# Fitting a minibinder to a helix and a strand of CinA

The starting design is an 88-residue minibinder that rests its second helix against a helical patch on the bacterial damage-inducible protein CinA and pairs its fourth strand with a target strand. All structures and outcomes here are computed, and none has been confirmed by experiment.

Target: MIDLIQEIGDNLKSQNMMISTAESLTGGLLSSKFCEIPGSSEWFAGGMICYKNEIKEMLGVEKSFIETNGVVNCKTAYALAKNIALKFNTEIGVSLTGIAGPSTDLKNTPIGTVHIGFYSEEDSECRKFCFSGTRNQIREKSVKEAINMILNKIK

Starting binder: GAEADSEELRELREALKDKAFRQQISDLFFDLLASDDVKEKEVELPSSGRYSVRFRAFRNADGDEEAQAYLVRKATGAEVLVQRFIIR

On the binder's helix, F29, F30 and L33 gather around target Y78, while R22 forms a salt bridge with target E121. On its strand, R84, I86 and R88 make backbone hydrogen bonds along target E122 to K128, and F85 packs against target C74 and Y78.

## Trial 1: F30Y, R84Y, F85I, I87Y

In this variant, predicted recognition of CinA is far poorer than at the start. The changes remove the charge that pairs with target D123 and reshape three side chains around target C74 and Y78. No reliable pose emerges, and no single change can be blamed.

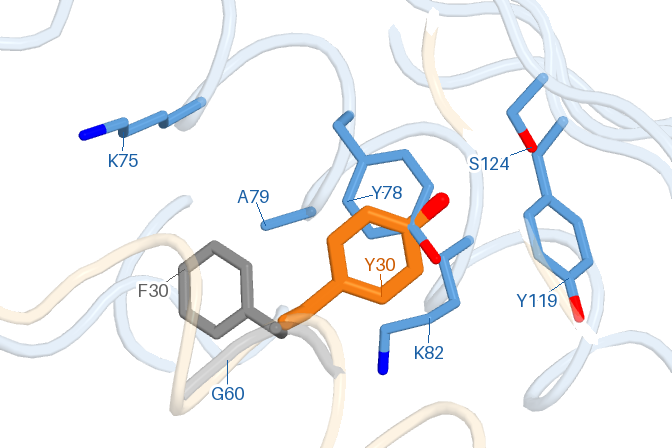
F30Y overlaid on the earlier pose near target K75, Y78 and A79, with the old side chain gray, the new one orange and target residues blue. Throughout, dashed lines are the polar contacts of just the one model drawn; some don't hold up in repeat predictions, and the text doesn't count them.

## Trial 2: F29V, S35F, Q83E, R88I

These changes bring a large loss in predicted affinity. R88I gives up a salt bridge to target E125, Q83E puts an acid near target E121, and F29V shrinks a side chain touching target Y78. Binder S35 has no steady contact to lose. Charge mismatch may contribute, but the variant's placement is uncertain.

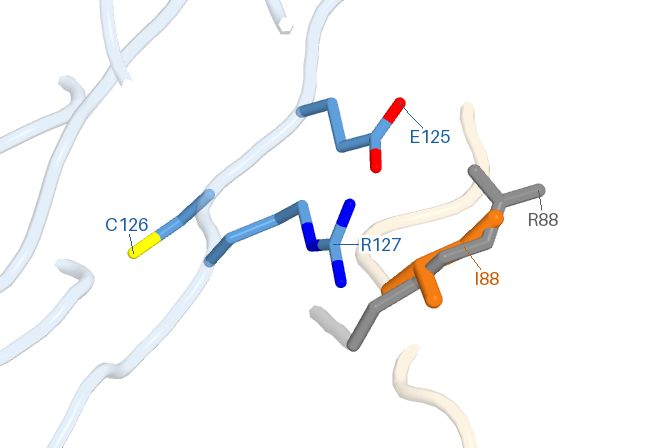
R88I overlaid on the earlier pose beside target E125, C126 and R127.

## Trial 3: F29L, L33E, A34M, R88Y

This set is predicted to be strongly affinity-reducing. L33E brings charge to a nonpolar contact with target Y78, and R88Y cannot form a salt bridge with target E125. Either could hurt, though there is no dependable pose to check.

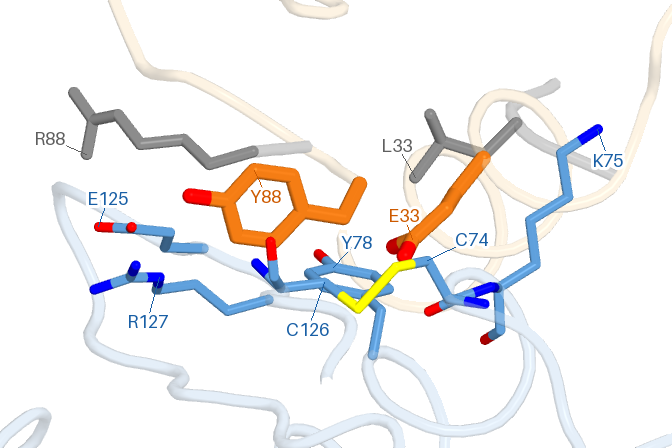
R88Y and L33E overlaid on the earlier pose near target K75, Y78, E125 and R127.

## Trial 4: F30D, Q83R

The computed verdict on F30D with Q83R is favorable, and the variant becomes the running best. Binder F30 packs against target K75, Y78 and A79, whereas D30 hydrogen-bonds to target Y78 and forms a salt bridge with target K82. Binder R83 keeps glutamine's hydrogen bond to the target E121 backbone, drops those to S120 and S124, and adds a salt bridge to E121.

Binder K19, Q23 and D27 lose their contacts with target N89, L86 and K82, respectively. The new charge pairs plausibly outweigh this, but the two changes cannot be credited separately.

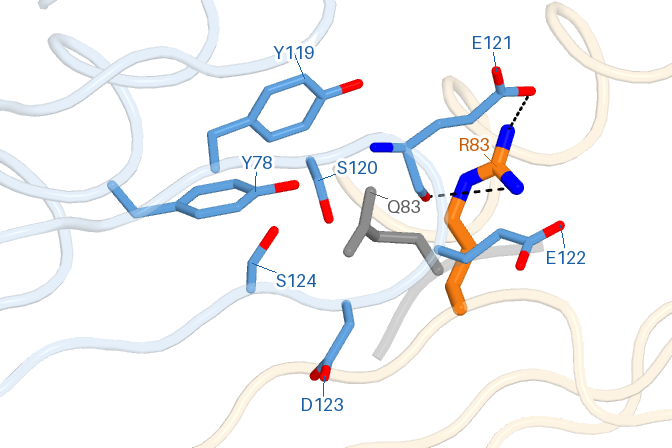
Q83R beside target S120, E121 and S124.

## Trial 5: D30P, L33I, R84H, I86P

With these changes built in, CinA is expected to find the binder a far looser partner. No trustworthy pose results. Proline lacks a backbone NH, so it probably disturbs the binder's helix at 30 and its strand pairing with target S124 at 86.

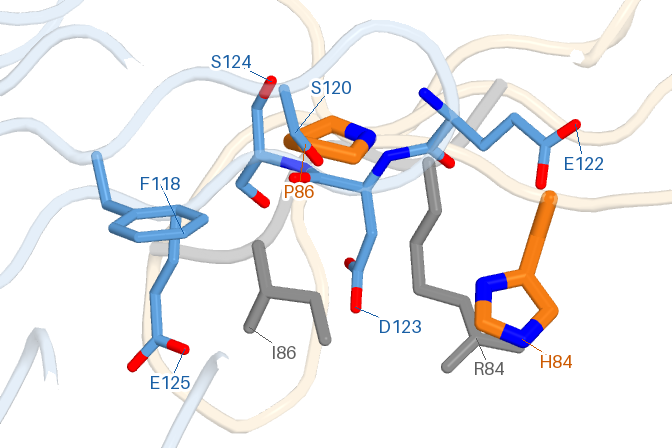
R84H and I86P overlaid on the earlier pose along target E122 to E125.

## Trial 6: R83Y

With R83Y alone, modelled recognition is far poorer than for the running best. Tyrosine cannot replace arginine's salt bridge to target E121. The new contacts are uncertain, but the ring may also fit badly where slimmer glutamine and arginine both find room.

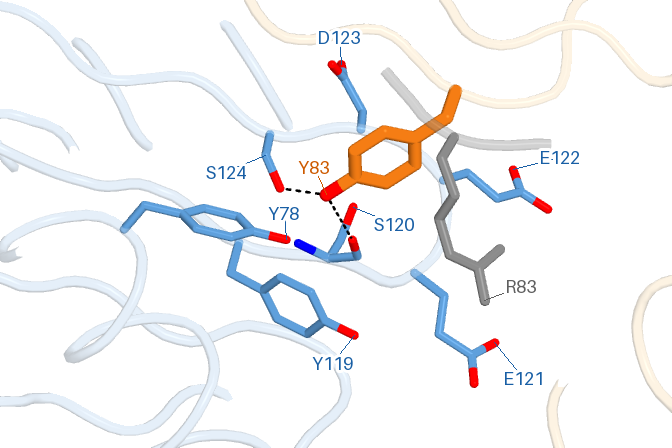
R83Y near target Y78, E121 and S124.

## Trial 7: V82R

V82R gives a large drop in predicted affinity and leaves the pose unsettled. Binder V82 only grazes target E121 and E122, acids that might seem to welcome arginine. The contacts do not explain this result.

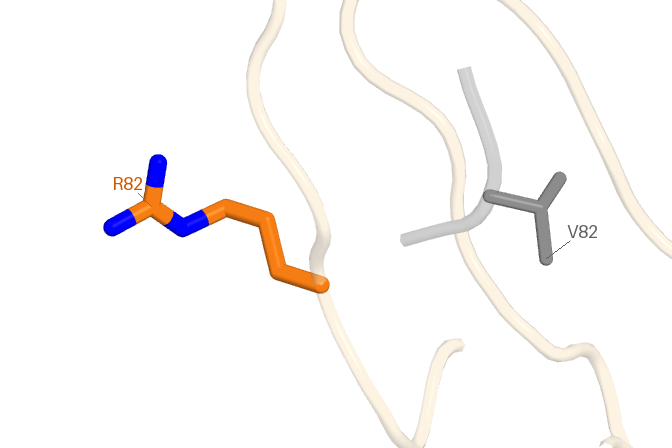
V82R overlaid on the earlier pose, with no target residue close enough to draw.

## Trial 8: R88F

In the modelled complex, R88F is a sharply affinity-reducing change. Binder R88 lies against target E125 and R127 and pairs its charge with E125. The variant cannot be placed reliably, suggesting that a nonpolar ring is a poor substitute on this charged surface.

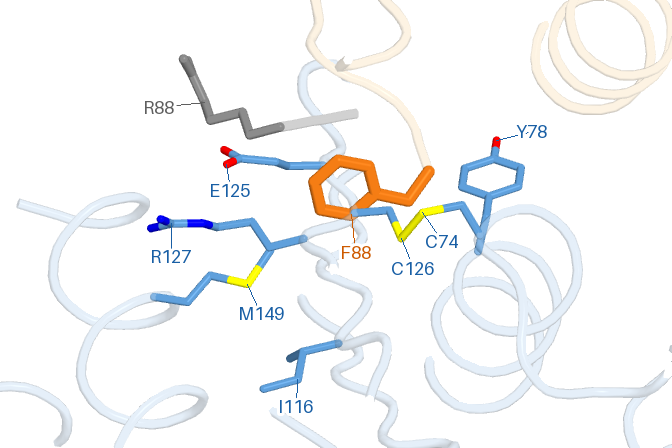
R88F overlaid on the earlier pose near target E125, C126 and R127.

## Trial 9: R84Q, I86F

For R84Q with I86F, the prediction is strongly unfavorable. The strand pairing survives, binder Q84 hydrogen-bonds to target D123, and binder F86 gains packing against target E125. However, binder R83 loses its salt bridge to target E121, and binder R88 sits near the like-charged target K153. These indirect costs may exceed the local gains.

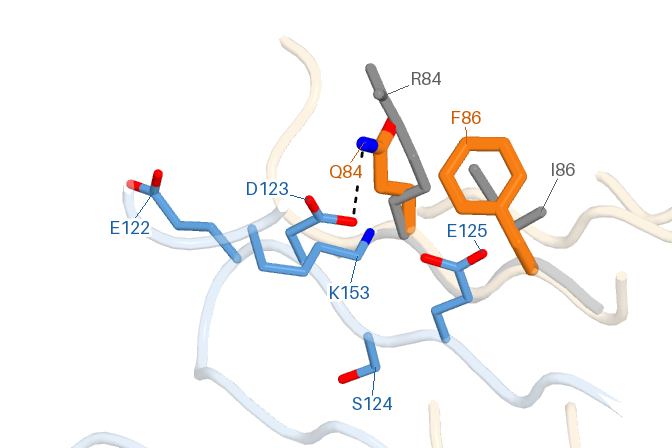
I86F and R84Q with target D123, E125 and K153.

## Trial 10: R22K, D30N, L33F, F85R

Adding these changes is predicted to make a much looser partner, with no well-defined pose. D30N removes the charge facing target K82, and F85R puts a charge where a ring packs between target Y78 and the target strand. Both are plausible causes, though neither is isolated.

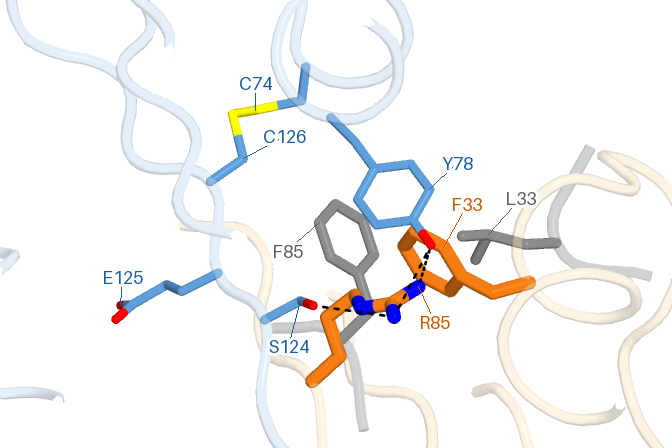
F85R and L33F near target C74, Y78 and C126.

## Trial 11: A34F

In the A34F variant, predicted recognition is better, making it the running best. Alanine only brushes target K75, while phenylalanine reaches target F65, K75 and Y78. Binder L33 also regains a backbone hydrogen bond to target K75. The larger side chain probably helps by covering two aromatic rings and the nonpolar stem of the lysine.

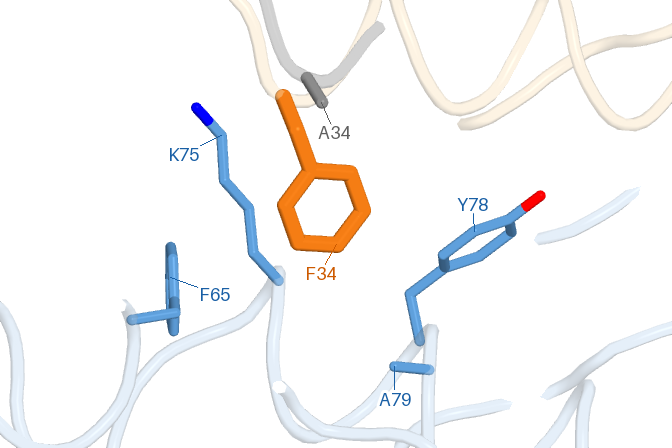
A34F among target F65, K75, Y78 and A79.

## Trial 12: D30R

D30R causes a steep loss in predicted affinity. The hydrogen bond to target Y78 disappears, and the salt bridge with target K82 gives way to two neighboring positive charges. Binder F34 also loses contact with Y78. Repulsion is a likely cause, which supports a role for the aspartate's negative charge.

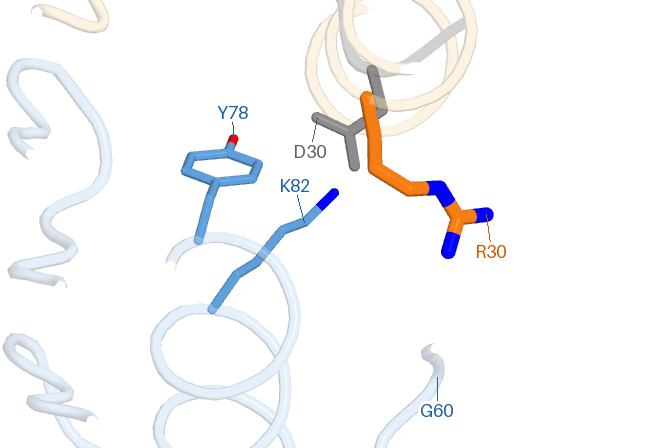
D30R beside target Y78 and K82.

## Trial 13: P46D, S47P, F55Y, I87E

Together these changes are computed to be affinity-enhancing, and all four join the running best. Binder positions 46, 47 and 55 make no steady target contact before or after. Binder E87 keeps isoleucine's contact with target C74 but loses that with K128, while binder L33 gains packing against target K75. These small shifts do not clearly explain the gain.

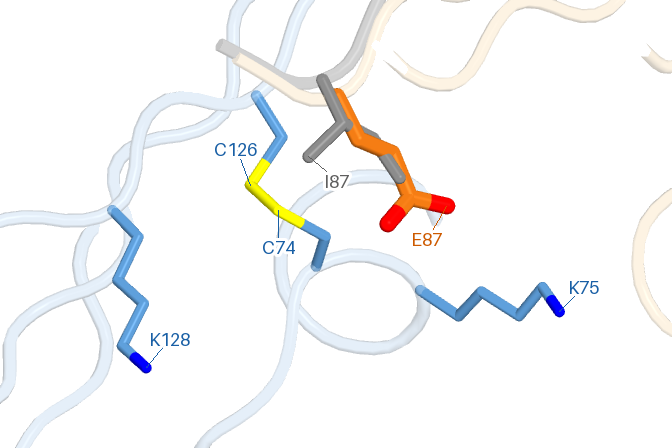
I87E near target C74, K75 and K128.

## Trial 14: R88Q

The predicted effect of R88Q on binding is unfavorable. Glutamine keeps the backbone pairing and hydrogen-bonds to target E125 and R127, but the E125 salt bridge goes. Binder L33 and F85 also lose packing against target K75 and C74, respectively. A neutral polar side chain seems to replace arginine only in part.

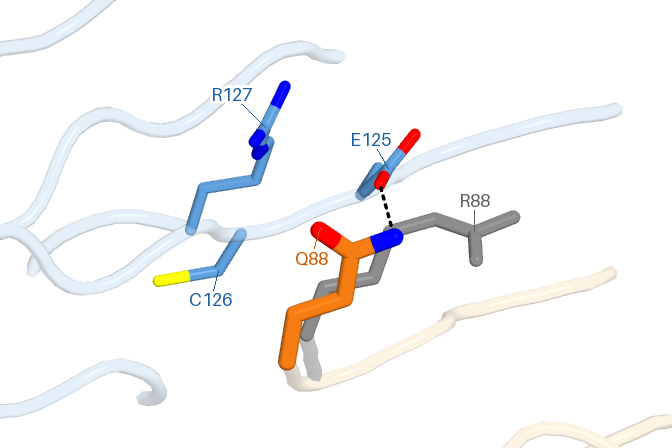
R88Q beside target E125, C126 and R127.

## Trial 15: F34E

If F34E is introduced, CinA is expected to find the binder a looser partner. Glutamate makes a backbone hydrogen bond with target K75 but gives up the packing against F65, K75 and Y78. Binder R83 loses its salt bridge too, and L33 and F85 lose some packing. Despite the nearby lysine, this patch appears to prefer a ring to an acid.

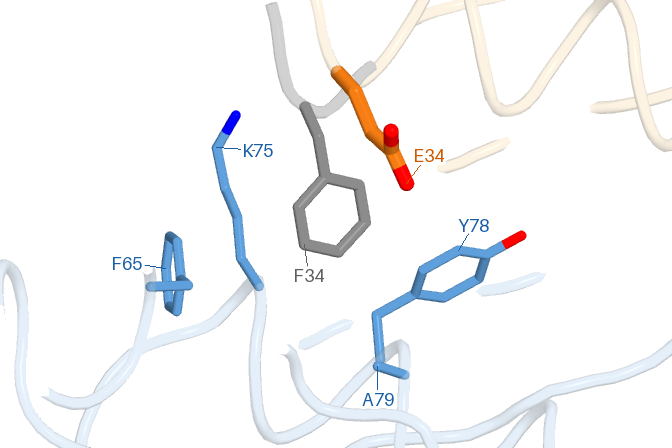
F34E among target F65, K75 and Y78.

## What CinA wants from a binder

The best design overall comes from trial 13 and is predicted to bind far better than the start. It carries F30D, A34F, P46D, S47P, F55Y, Q83R and I87E.

Final binder: GAEADSEELRELREALKDKAFRQQISDLFDDLLFSDDVKEKEVELDPSGRYSVRYRAFRNADGDEEAQAYLVRKATGAEVLVRRFIER

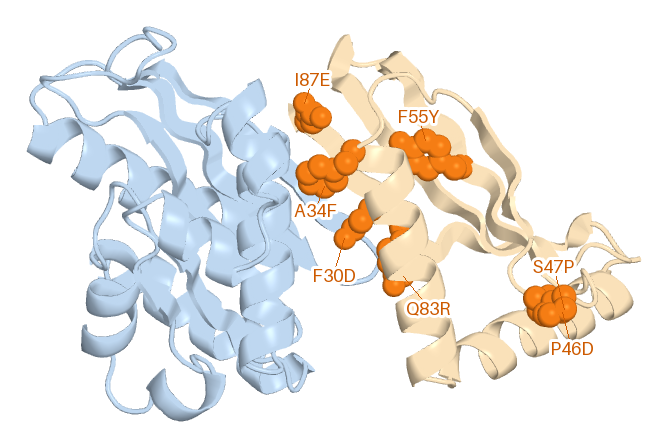
The final complex, with the target pale blue, the binder pale orange and side chains that differ from the start as orange spheres.

On the binder's helix, the predictions favor an acid at 30 for target Y78 and K82, a nonpolar side chain at 33, and an aromatic ring at 34 for target F65, K75 and Y78. On its strand, they favor arginines at 83 and 88, facing target E121 and E125. Every improved design also keeps binder R22, F85 and the backbone pairing at 84, 86 and 88, though their contributions are never isolated.

The predictions argue against a positive charge at binder position 30, an acid at 34, arginine at 82, and rings at 83 or 88. Proline in the contacting helix or strand is also suspect, on chemical grounds and from one combined trial. Added contacts look most useful when they leave the salt bridges at 30, 83 and 88 in place.